User: My target is cytochrome b-c1 complex subunit 7: MAYLIPRILSQRSETAARQLFKMNGYNRYGFYHDDLIGGYNNTINPTVAEAYRRLLIDKPEEHDQRVYRALRASQLKIRKEILPEDQWTTYEEDMTKGRYLQPYLRQIEEEEREKARFAVEE
The starting antibody Fv is: VH: EVQLVESGGGLVQPGGSLRLSCAASGFTLDYYSMTWVRQAPGKGLEWVSYIRVDSNTTYYADSVKGRFTISRDNSKNTLYLQMNSLRAEDTAVYYCARGHYPGGITGLGVWGQGTLVTVSS VL: DIQMTQSPSSLSASVGDRVTITCQASQDIRNALNWYQQKPGKAPKLLIYDASNLETGVPSRFSGSGSGTDFTFTISSLQPEDIATYYCQQTYIPPRTFGQGTKVEIK

Predicted starting complex, target first:
Amino acid sequence: MAYLIPRILSQRSETAARQLFKMNGYNRYGFYHDDLIGGYNNTINPTVAEAYRRLLIDKPEEHDQRVYRALRASQLKIRKEILPEDQWTTYEEDMTKGRYLQPYLRQIEEEEREKARFAVEE
Amino acid sequence: EVQLVESGGGLVQPGGSLRLSCAASGFTLDYYSMTWVRQAPGKGLEWVSYIRVDSNTTYYADSVKGRFTISRDNSKNTLYLQMNSLRAEDTAVYYCARGHYPGGITGLGVWGQGTLVTVSS
Amino acid sequence: DIQMTQSPSSLSASVGDRVTITCQASQDIRNALNWYQQKPGKAPKLLIYDASNLETGVPSRFSGSGSGTDFTFTISSLQPEDIATYYCQQTYIPPRTFGQGTKVEIK
């Protein structure tokens, strides 16, 4: 009984996540989820900006890939086109490679918690 | 330096099998879609196969579909082409190639030197 | 499958000449076309991507234009080192087919 309930909920959660991914539509431009965290219109969160700075230092290939995805998507939007379907970001790809910024965001959040704790103790 | 080096070519009888390897250096294979292209002696280029960054989504030319399998091992930074049921018309130099920036998603900007496969009685 | 037809199959030109090669796709491929140079005994080299973008390190005498089904590759002033076979490739949908090639020689 308890064994079946977690399995059923996992299947429903996976199905809902795939539908949300399809509904968002960013995959048709070749984007990853984390490409869009900083927003489109120069809304720059300092935490996100620092995360990209660390990414550039630590994994320059991955940083360059992000720059390339943004350039191609911009050209597609100007032409009012989407990628051919074989080039769309897949759900599996997005759930793994598309979460590339998360380790850096977690690092920065932990550092800010430590800094806040030290400042209170002063 | 960014480099691709093919190996595993050689002489094989019709109906035989061969596994080509493509060792990548100077970059992380995991971030790139990879392509096999072949060229028969004195002939033009023929696109053979492509594997996406997810390592699961693959495409093949009709001439090799069902006989060839593209795969990769990201922990070894190596791309593979398993070729089964080989035929004389599969005789070619086989190149591995890396797509990607600045050449776009599908522009093949980095090529190996090629490895010769000869299928002959 | 998308068929790619190059013209001419071969040409001879003098140093300094303007050389034009065309590539025709059997259906609309938007701008998803690349041009490669292959010298004897060597792997191909990408020159132009997405119809008109020059690859890094490629001399500016090389250019590309076109969209849809008709594409043009131009060498504005042929140099001795440009002796090679040139290939177009569509990248719109798999299989990502190549043209048959155009051999360029010096007179």
């Amino acid at each position: 009984m308890a064994y079946l309930i977690p399995r059923i909920l996992s299947q429903r959660s996976e199905t809902a996540a795939r539908q949300l991914f399809k509904m968002n539509g960013y995959n048709r431009y070749g984007f990853y989820h984390d490409d869009l965290i900083g927003g489109y219109n120069n809304t720059i969160n300092p935490t996100v900006a620092e995360a990209y700075r660390r990414l550039l230092i630590d994994k320059p290939e991955e940083h360059d890939q992000r720059v390339y995805r943004a350039l191609r998507a911009s050209q597609l939007k100007i032409r009012k086109e989407i990628l051919p379907e074989d080039q769309w970001t897949t759900y599996e790809e997005d759930m793994t490679k598309g979460r590339y910024l998360q380790p850096y965001l977690r690092q920065i959040e932990e550092e800010e918690r430590e800094k806040a704790r030290f400042a209170v103790e002063e | 330096e960014v480099q691709l080096v093919e190996s595993g070519g050689g002489l094989v009888q019709p109906g035989g099998s061969l596994r080509l390897s493509c060792a990548a250096s100077g970059f992380t294979l995991d971030y790139y879609s990879m392509t096999w292209v072949r060229q028969a002696p004195g002939k033009g280029l023929e696109w053979v196969s492509y594997i996406r960054v997810d390592s699961n989504t693959t495409y093949y030319a009709d001439s090799v579909k069902g006989r060839f399998t593209i795969s990769r091992d990201n922990s070894k930074n190596t791309l593979y082409l398993q070729m089964n049921s080989l035929r004389a018309e599969d005789t070619a130099v086989y190149y591995c190639a890396r797509g990607h920036y600045p050449g776009g998603i599908t522009g093949l900007g980095v090529w190996g030197q090629g490895t010769l496969v000869t299928v002959s009685s | 499958d998308i068929q790619m037809t190059q013209s001419p199959s071969s040409l001879s030109a003098s140093v300094g000449d303007r050389v034009t090669i065309t590539c025709q796709a059997s259906q609309d491929i938007r701008n998803a076309l690349n041009w490669y140079q292959q010298k004897p005994g060597k792997a191909p080299k990408l020159l132009i991507y997405d119809a008109s973008n020059l690859e890094t390190g490629v001399p500016s005498r090389f250019s590309g234009s076109g969209s849809g089904t008709d594409f043009t590759f131009t060498i504005s002033s042929l140099q001795p080192e440009d002796i090679a076979t040139y290939y177009c490739q569509q990248t719109y949908i798999p299989p990502r087919t190549f043209g048959q090639g155009t051999k360029v020689e010096i007179k």
What is the site like?

Expert: It spans a target helix from Glu61 to Arg79 and the loops and short helices that follow, through Lys97. HC and LC mark the binder's heavy and light chains, each numbered sequentially. The structures and outcomes here are all computed, with effects judged at the modelled interface rather than measured. Each variant is compared with the template, the best design so far.

User: Does predicted binding get worse or better with HC His100Thr/LC Pro94Gln/LC Arg96His?

Expert: Far worse, most likely. In the template, LC Pro94 rests against target Asp86 and LC Arg96 forms a salt bridge with it, while HC His100 has no stable contact. The variant has no reliable pose. Losing the positive charge beside Asp86 is a plausible cause, though no replacement is tested alone.

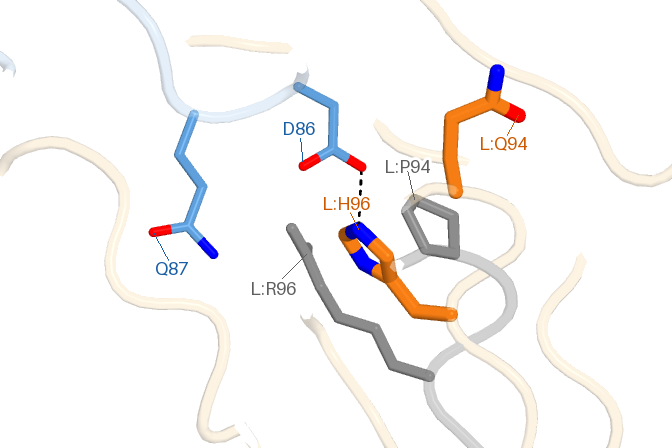
LC Arg96His/Pro94Gln near target Asp86 and Gln87, with old side chains gray, new ones orange and target residues blue. Here and below, any dashes link polar atoms that lie close in one sampled model; some don't hold up in repeat predictions, and the text doesn't count them.

User: How does HC Asn56Ser compare with the template?

Expert: It probably underperforms by a wide margin. HC Asn56, in CDR-H2, makes no consistent target contact, yet with serine the binder cannot be placed confidently. The contacts don't explain this.

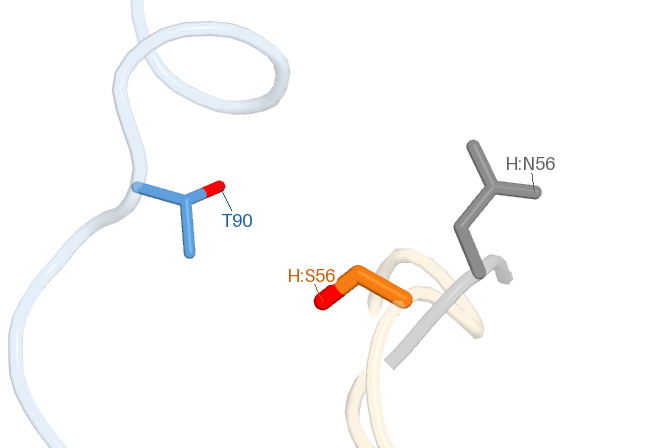
HC Asn56Ser with target Thr90.

User: Does HC Phe27Trp/Asp30Leu/Tyr31Asp push the expected affinity up or down?

Expert: Sharply down, in the prediction. HC Phe27 only grazes target Glu61, but HC Asp30 pairs with target Lys97, and HC Tyr31 lies against target Glu61 and Glu62, hydrogen-bonding to the latter. No dependable pose emerges afterward. Leucine cannot keep the salt bridge, and aspartate may be repelled by the glutamates.

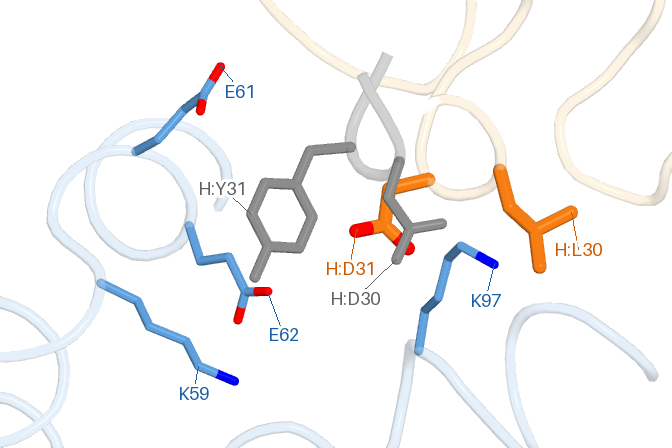
HC Tyr31Asp/Asp30Leu with target Glu61, Glu62 and Lys97.

User: What happens to modelled binding with HC Gly104Ala?

Expert: It is predicted to deteriorate. This CDR-H3 glycine brushes target Arg72, whereas alanine packs against target Tyr68. The added contact doesn't account for the decline; perhaps the loop needs glycine's backbone freedom.

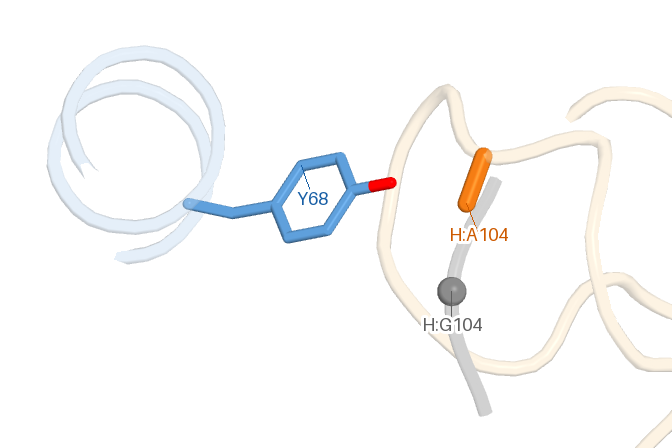
HC Gly104Ala by target Tyr68, with the old binder laid onto the new pose.

User: Is predicted binding worse or better with HC Tyr59Pro/Tyr101Ser?

Expert: Much worse, most likely. HC Tyr59 sits against target Asp86 and HC Tyr101 against target Tyr68. With both rings gone, the binder's placement is uncertain. Lost packing could be responsible, as could proline distorting the backbone.

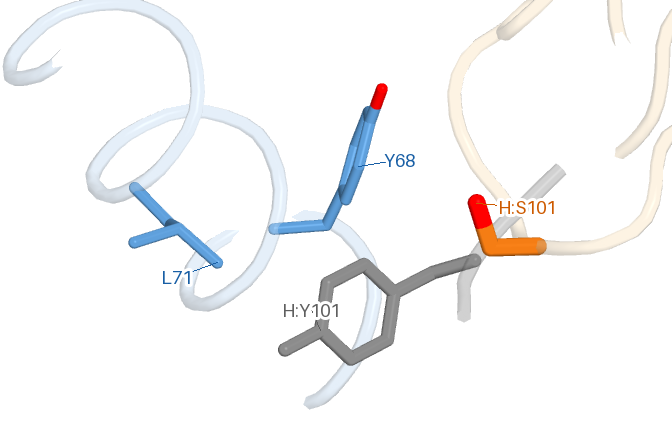
HC Tyr101Ser with target Tyr68 and Leu71.

User: Evaluate HC Tyr31Ile/HC Tyr59Phe/LC Tyr92Trp against the template.

Expert: It probably falls far short. The original tyrosines meet the target at Glu61 and Glu62, at Asp86, and at Pro84, respectively. The variant gives no trustworthy pose. Isoleucine cannot reproduce the hydrogen bond to Glu62, but the other replacements may matter too.

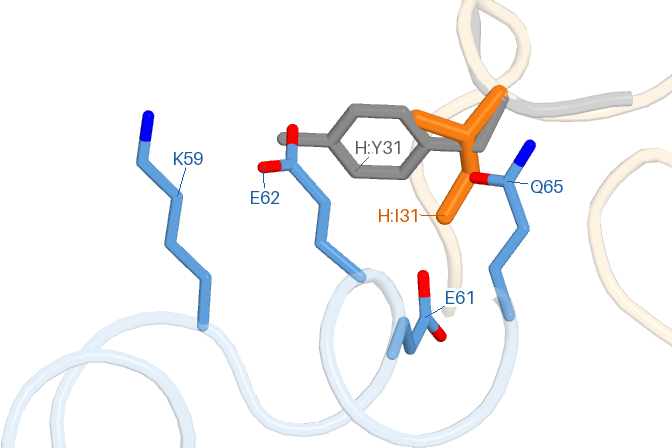
HC Tyr31Ile with target Glu61, Glu62 and Gln65.

User: Would you expect LC Ser52Asp to move affinity up or down?

Expert: Up, by the prediction, so this becomes the template. Neither residue at this CDR-L2 position holds a target contact, although HC Tyr101 gains packing against target Gln65. A negative charge may suit the target's Arg72 and Arg79 region at a distance, but no direct contact explains the gain.

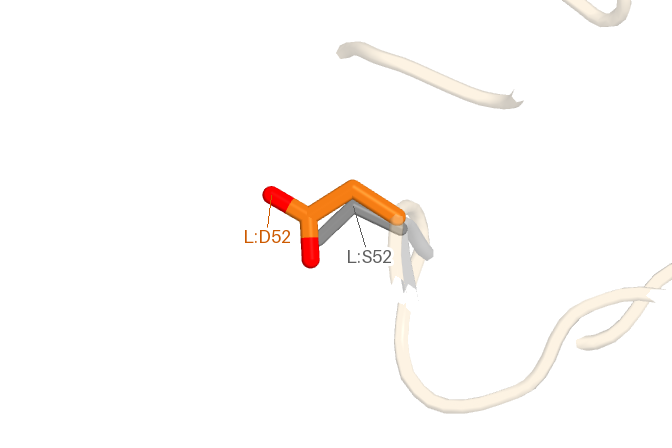
LC Ser52Asp, with no target residue close enough to draw.

User: What happens when the binder carries HC Tyr101Phe/HC Ile105Ser/LC Asn31Tyr?

Expert: Predicted binding improves, and all three carry forward. HC Phe101 keeps the tyrosine's packing against target Tyr68 and trades target Gln65 for Arg72. HC Ser105, like the isoleucine, only skims Arg72. LC Asn31 hardly reaches target Arg79, whereas tyrosine lies against both Arg79 and Glu81.

Elsewhere, LC Asp52 gains a salt bridge and LC Asp50 a backbone hydrogen bond to target Arg79, and HC Pro102 meets target Gln65. LC Arg30 loses a hydrogen bond to the backbone of target Ile82. Aromatic rings suit arginine's flat charged group, which may help, but no single replacement can take the credit.

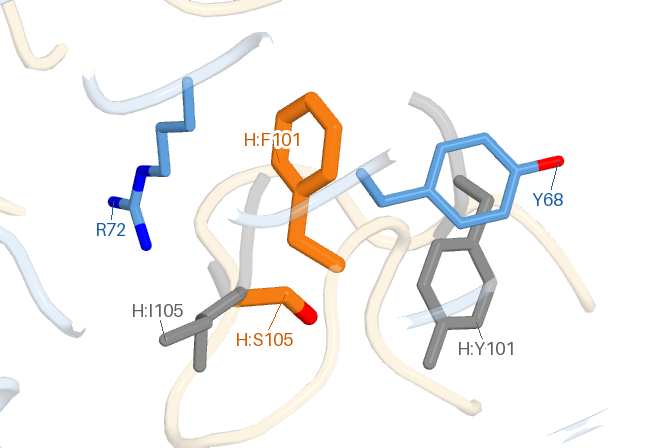
HC Tyr101Phe/Ile105Ser by target Tyr68 and Arg72, with the old binder laid onto the new pose.

User: Does HC Phe101Ile/HC Ser105Tyr/LC Arg96Thr make computed binding worse or better?

Expert: Far worse, most likely. It removes the HC Phe101 ring from target Tyr68 and Arg72, adds bulk where HC Ser105 skims Arg72, and gives up the LC Arg96 salt bridge to target Asp86. Any of these might explain why no convincing pose is found.

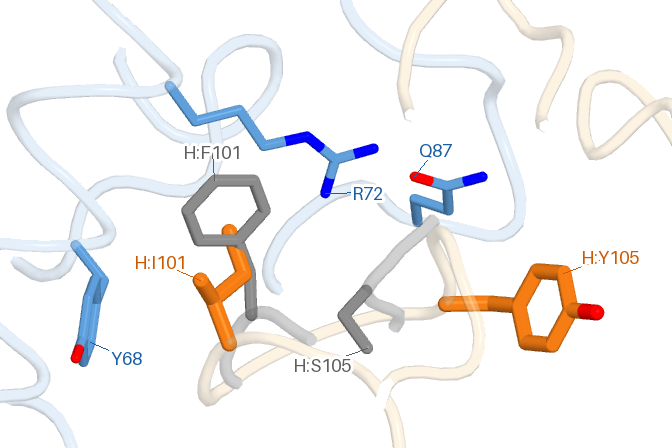
HC Phe101Ile/Ser105Tyr by target Tyr68, Arg72 and Gln87, with the variant laid onto the earlier design's pose.

User: How does HC Tyr32Ala fare against the template?

Expert: It probably underperforms badly. HC Tyr32 hydrogen-bonds to target Gln65 in the starting design but only grazes it in this template, and alanine makes no lasting contact. HC His100 gains packing against target Tyr68, while HC Thr28 loses a hydrogen bond to target Glu61. These shifts suggest that the ring supports the surrounding loops.

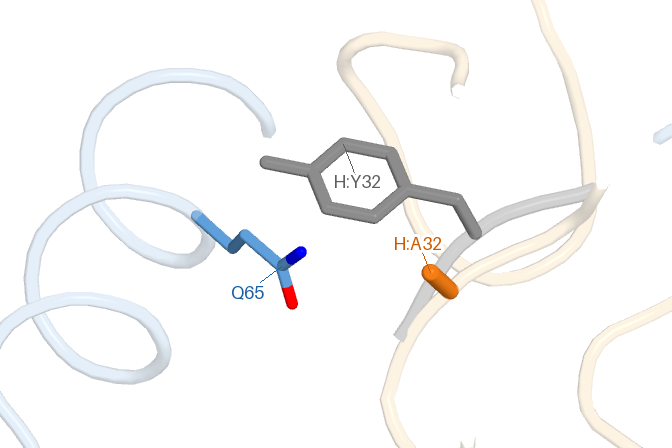
HC Tyr32Ala with target Gln65.

User: Does HC Val53Tyr/LC Tyr31Arg/LC Asp52Thr push predicted affinity up or down?

Expert: Steeply down, it seems. HC Val53 fits against target Glu93 and Lys97, where tyrosine may be too large. LC Tyr31 covers target Arg79 and Glu81, and LC Asp52 pairs with Arg79, so the replacements add positive charge and remove negative charge beside an arginine. Without a reliable pose, both explanations remain inferences.

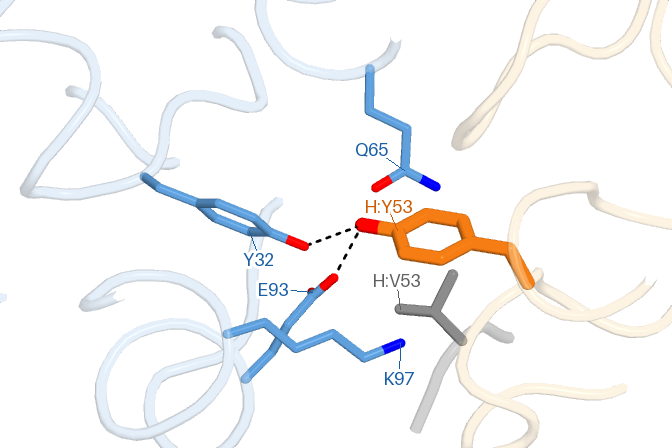
HC Val53Tyr with the target's Tyr32, Gln65, Glu93 and Lys97.

User: What happens with HC Phe101Val/LC Asp50Gly?

Expert: Binding is expected to deteriorate greatly. HC Phe101 lies against target Tyr68 and Arg72, and the LC Asp50 backbone hydrogen-bonds to target Arg79. The variant's position is unresolved. Valine may be too short to replace the ring, while glycine removes a charge near the arginines and could loosen the loop.

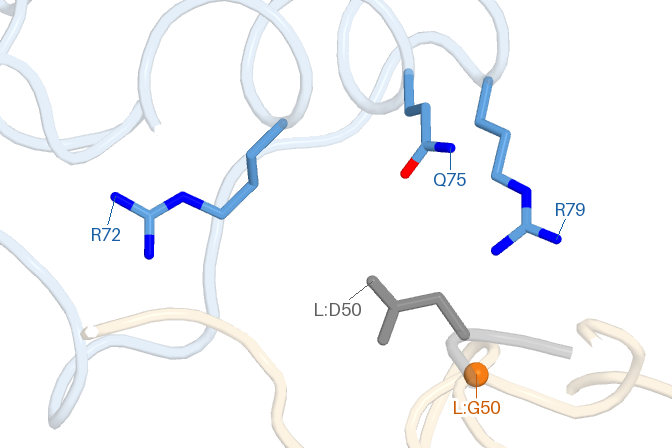
LC Asp50Gly with target Arg72, Gln75 and Arg79.

User: Is modelled binding worse or better with HC Tyr31Val/LC Asp52Pro/LC Asn53Tyr?

Expert: Much worse, most likely. HC Tyr31 packs along target Glu61, Glu62 and Gln65, LC Asp52 pairs with target Arg79, and LC Asn53 hydrogen-bonds to target Gln75. No credible pose remains. Losing the HC ring, with its hydrogen bond to Glu62, or the LC salt bridge could be costly.

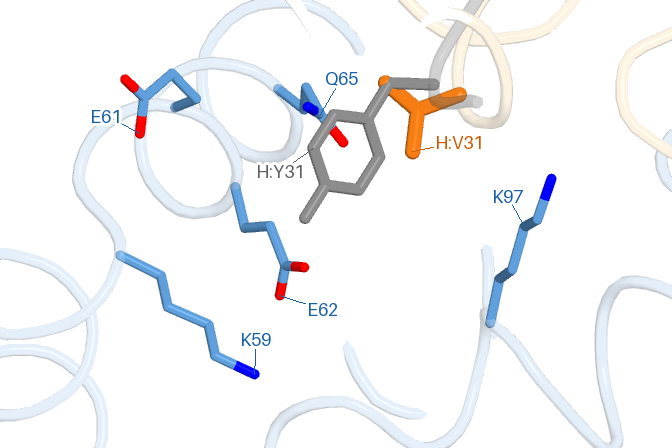
HC Tyr31Val with target Glu61, Glu62, Gln65 and Lys97.

User: Evaluate LC Asn53Tyr/Glu55His against the template.

Expert: It probably outperforms the template, and it takes its place. Where LC Asn53 hydrogen-bonds to target Gln75, tyrosine bonds to that residue's backbone and packs against both Gln75 and Arg79. LC position 55 has no stable contact before or after. LC Tyr49 gains packing and a hydrogen bond with target Gln75, and HC Phe101 reaches target Leu71.

The new ring plausibly helps, though LC His55 may contribute indirectly. This also suggests that LC Asn53Tyr alone doesn't explain the previous variant's decline.

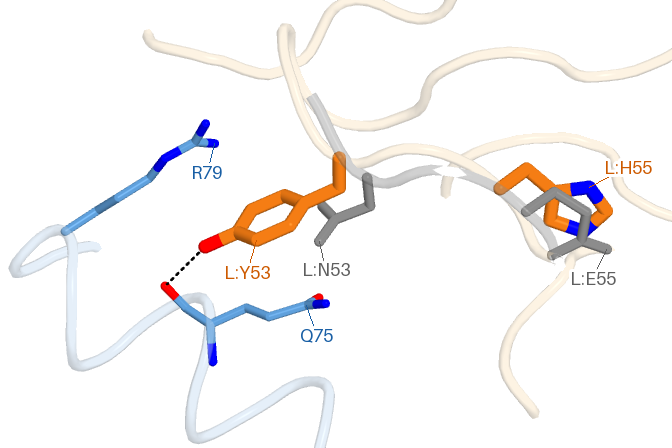
LC Asn53Tyr/Glu55His with target Gln75 and Arg79.

User: Which design is best overall?

Expert: The one carrying HC Tyr101Phe/Ile105Ser and LC Asn31Tyr/Ser52Asp/Asn53Tyr/Glu55His. It is predicted to be far better than the start, with a confidently modelled interface.

Its sequence is: VH: EVQLVESGGGLVQPGGSLRLSCAASGFTLDYYSMTWVRQAPGKGLEWVSYIRVDSNTTYYADSVKGRFTISRDNSKNTLYLQMNSLRAEDTAVYYCARGHFPGGSTGLGVWGQGTLVTVSS VL: DIQMTQSPSSLSASVGDRVTITCQASQDIRYALNWYQQKPGKAPKLLIYDADYLHTGVPSRFSGSGSGTDFTFTISSLQPEDIATYYCQQTYIPPRTFGQGTKVEIK

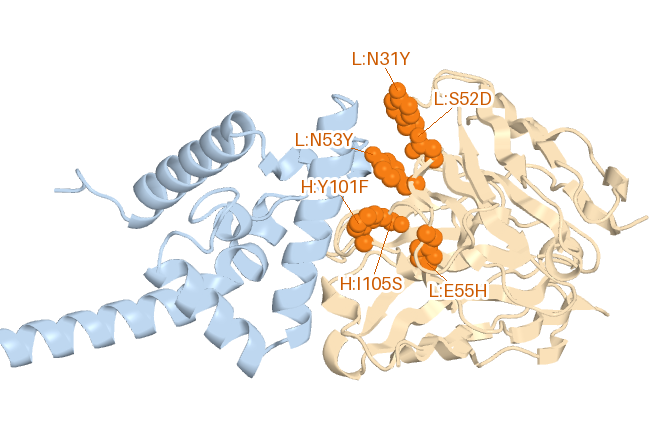
The final complex, with the target pale blue, the binder pale orange and side chains that differ from the start as orange spheres.

User: What does this target want from a binder?

Expert: The predictions favor aromatic rings and acidic side chains along the target helix from Tyr68 to Arg79. HC Phe101 covers target Tyr68, Leu71 and Arg72, and LC Tyr31 and Tyr53 lie against target Arg79. LC Asp50 and Asp52 form salt bridges with target Arg72 and Arg79, respectively.

They also favor keeping the original anchors: hydrogen bonds from HC Thr28 and Tyr31 to target Glu61 and Glu62, acidic HC Asp30 and compact HC Val53 by target Lys97, and HC Arg52, HC Tyr59, LC Pro94 and LC Arg96 around target Asp86.

They disfavor losing the rings at HC 31 and 101 or breaking the salt bridges, although that evidence comes from combined replacements. HC Tyr32Ala, Asn56Ser and Gly104Ala each fare worse alone, so a residue with little target contact is not necessarily free to change.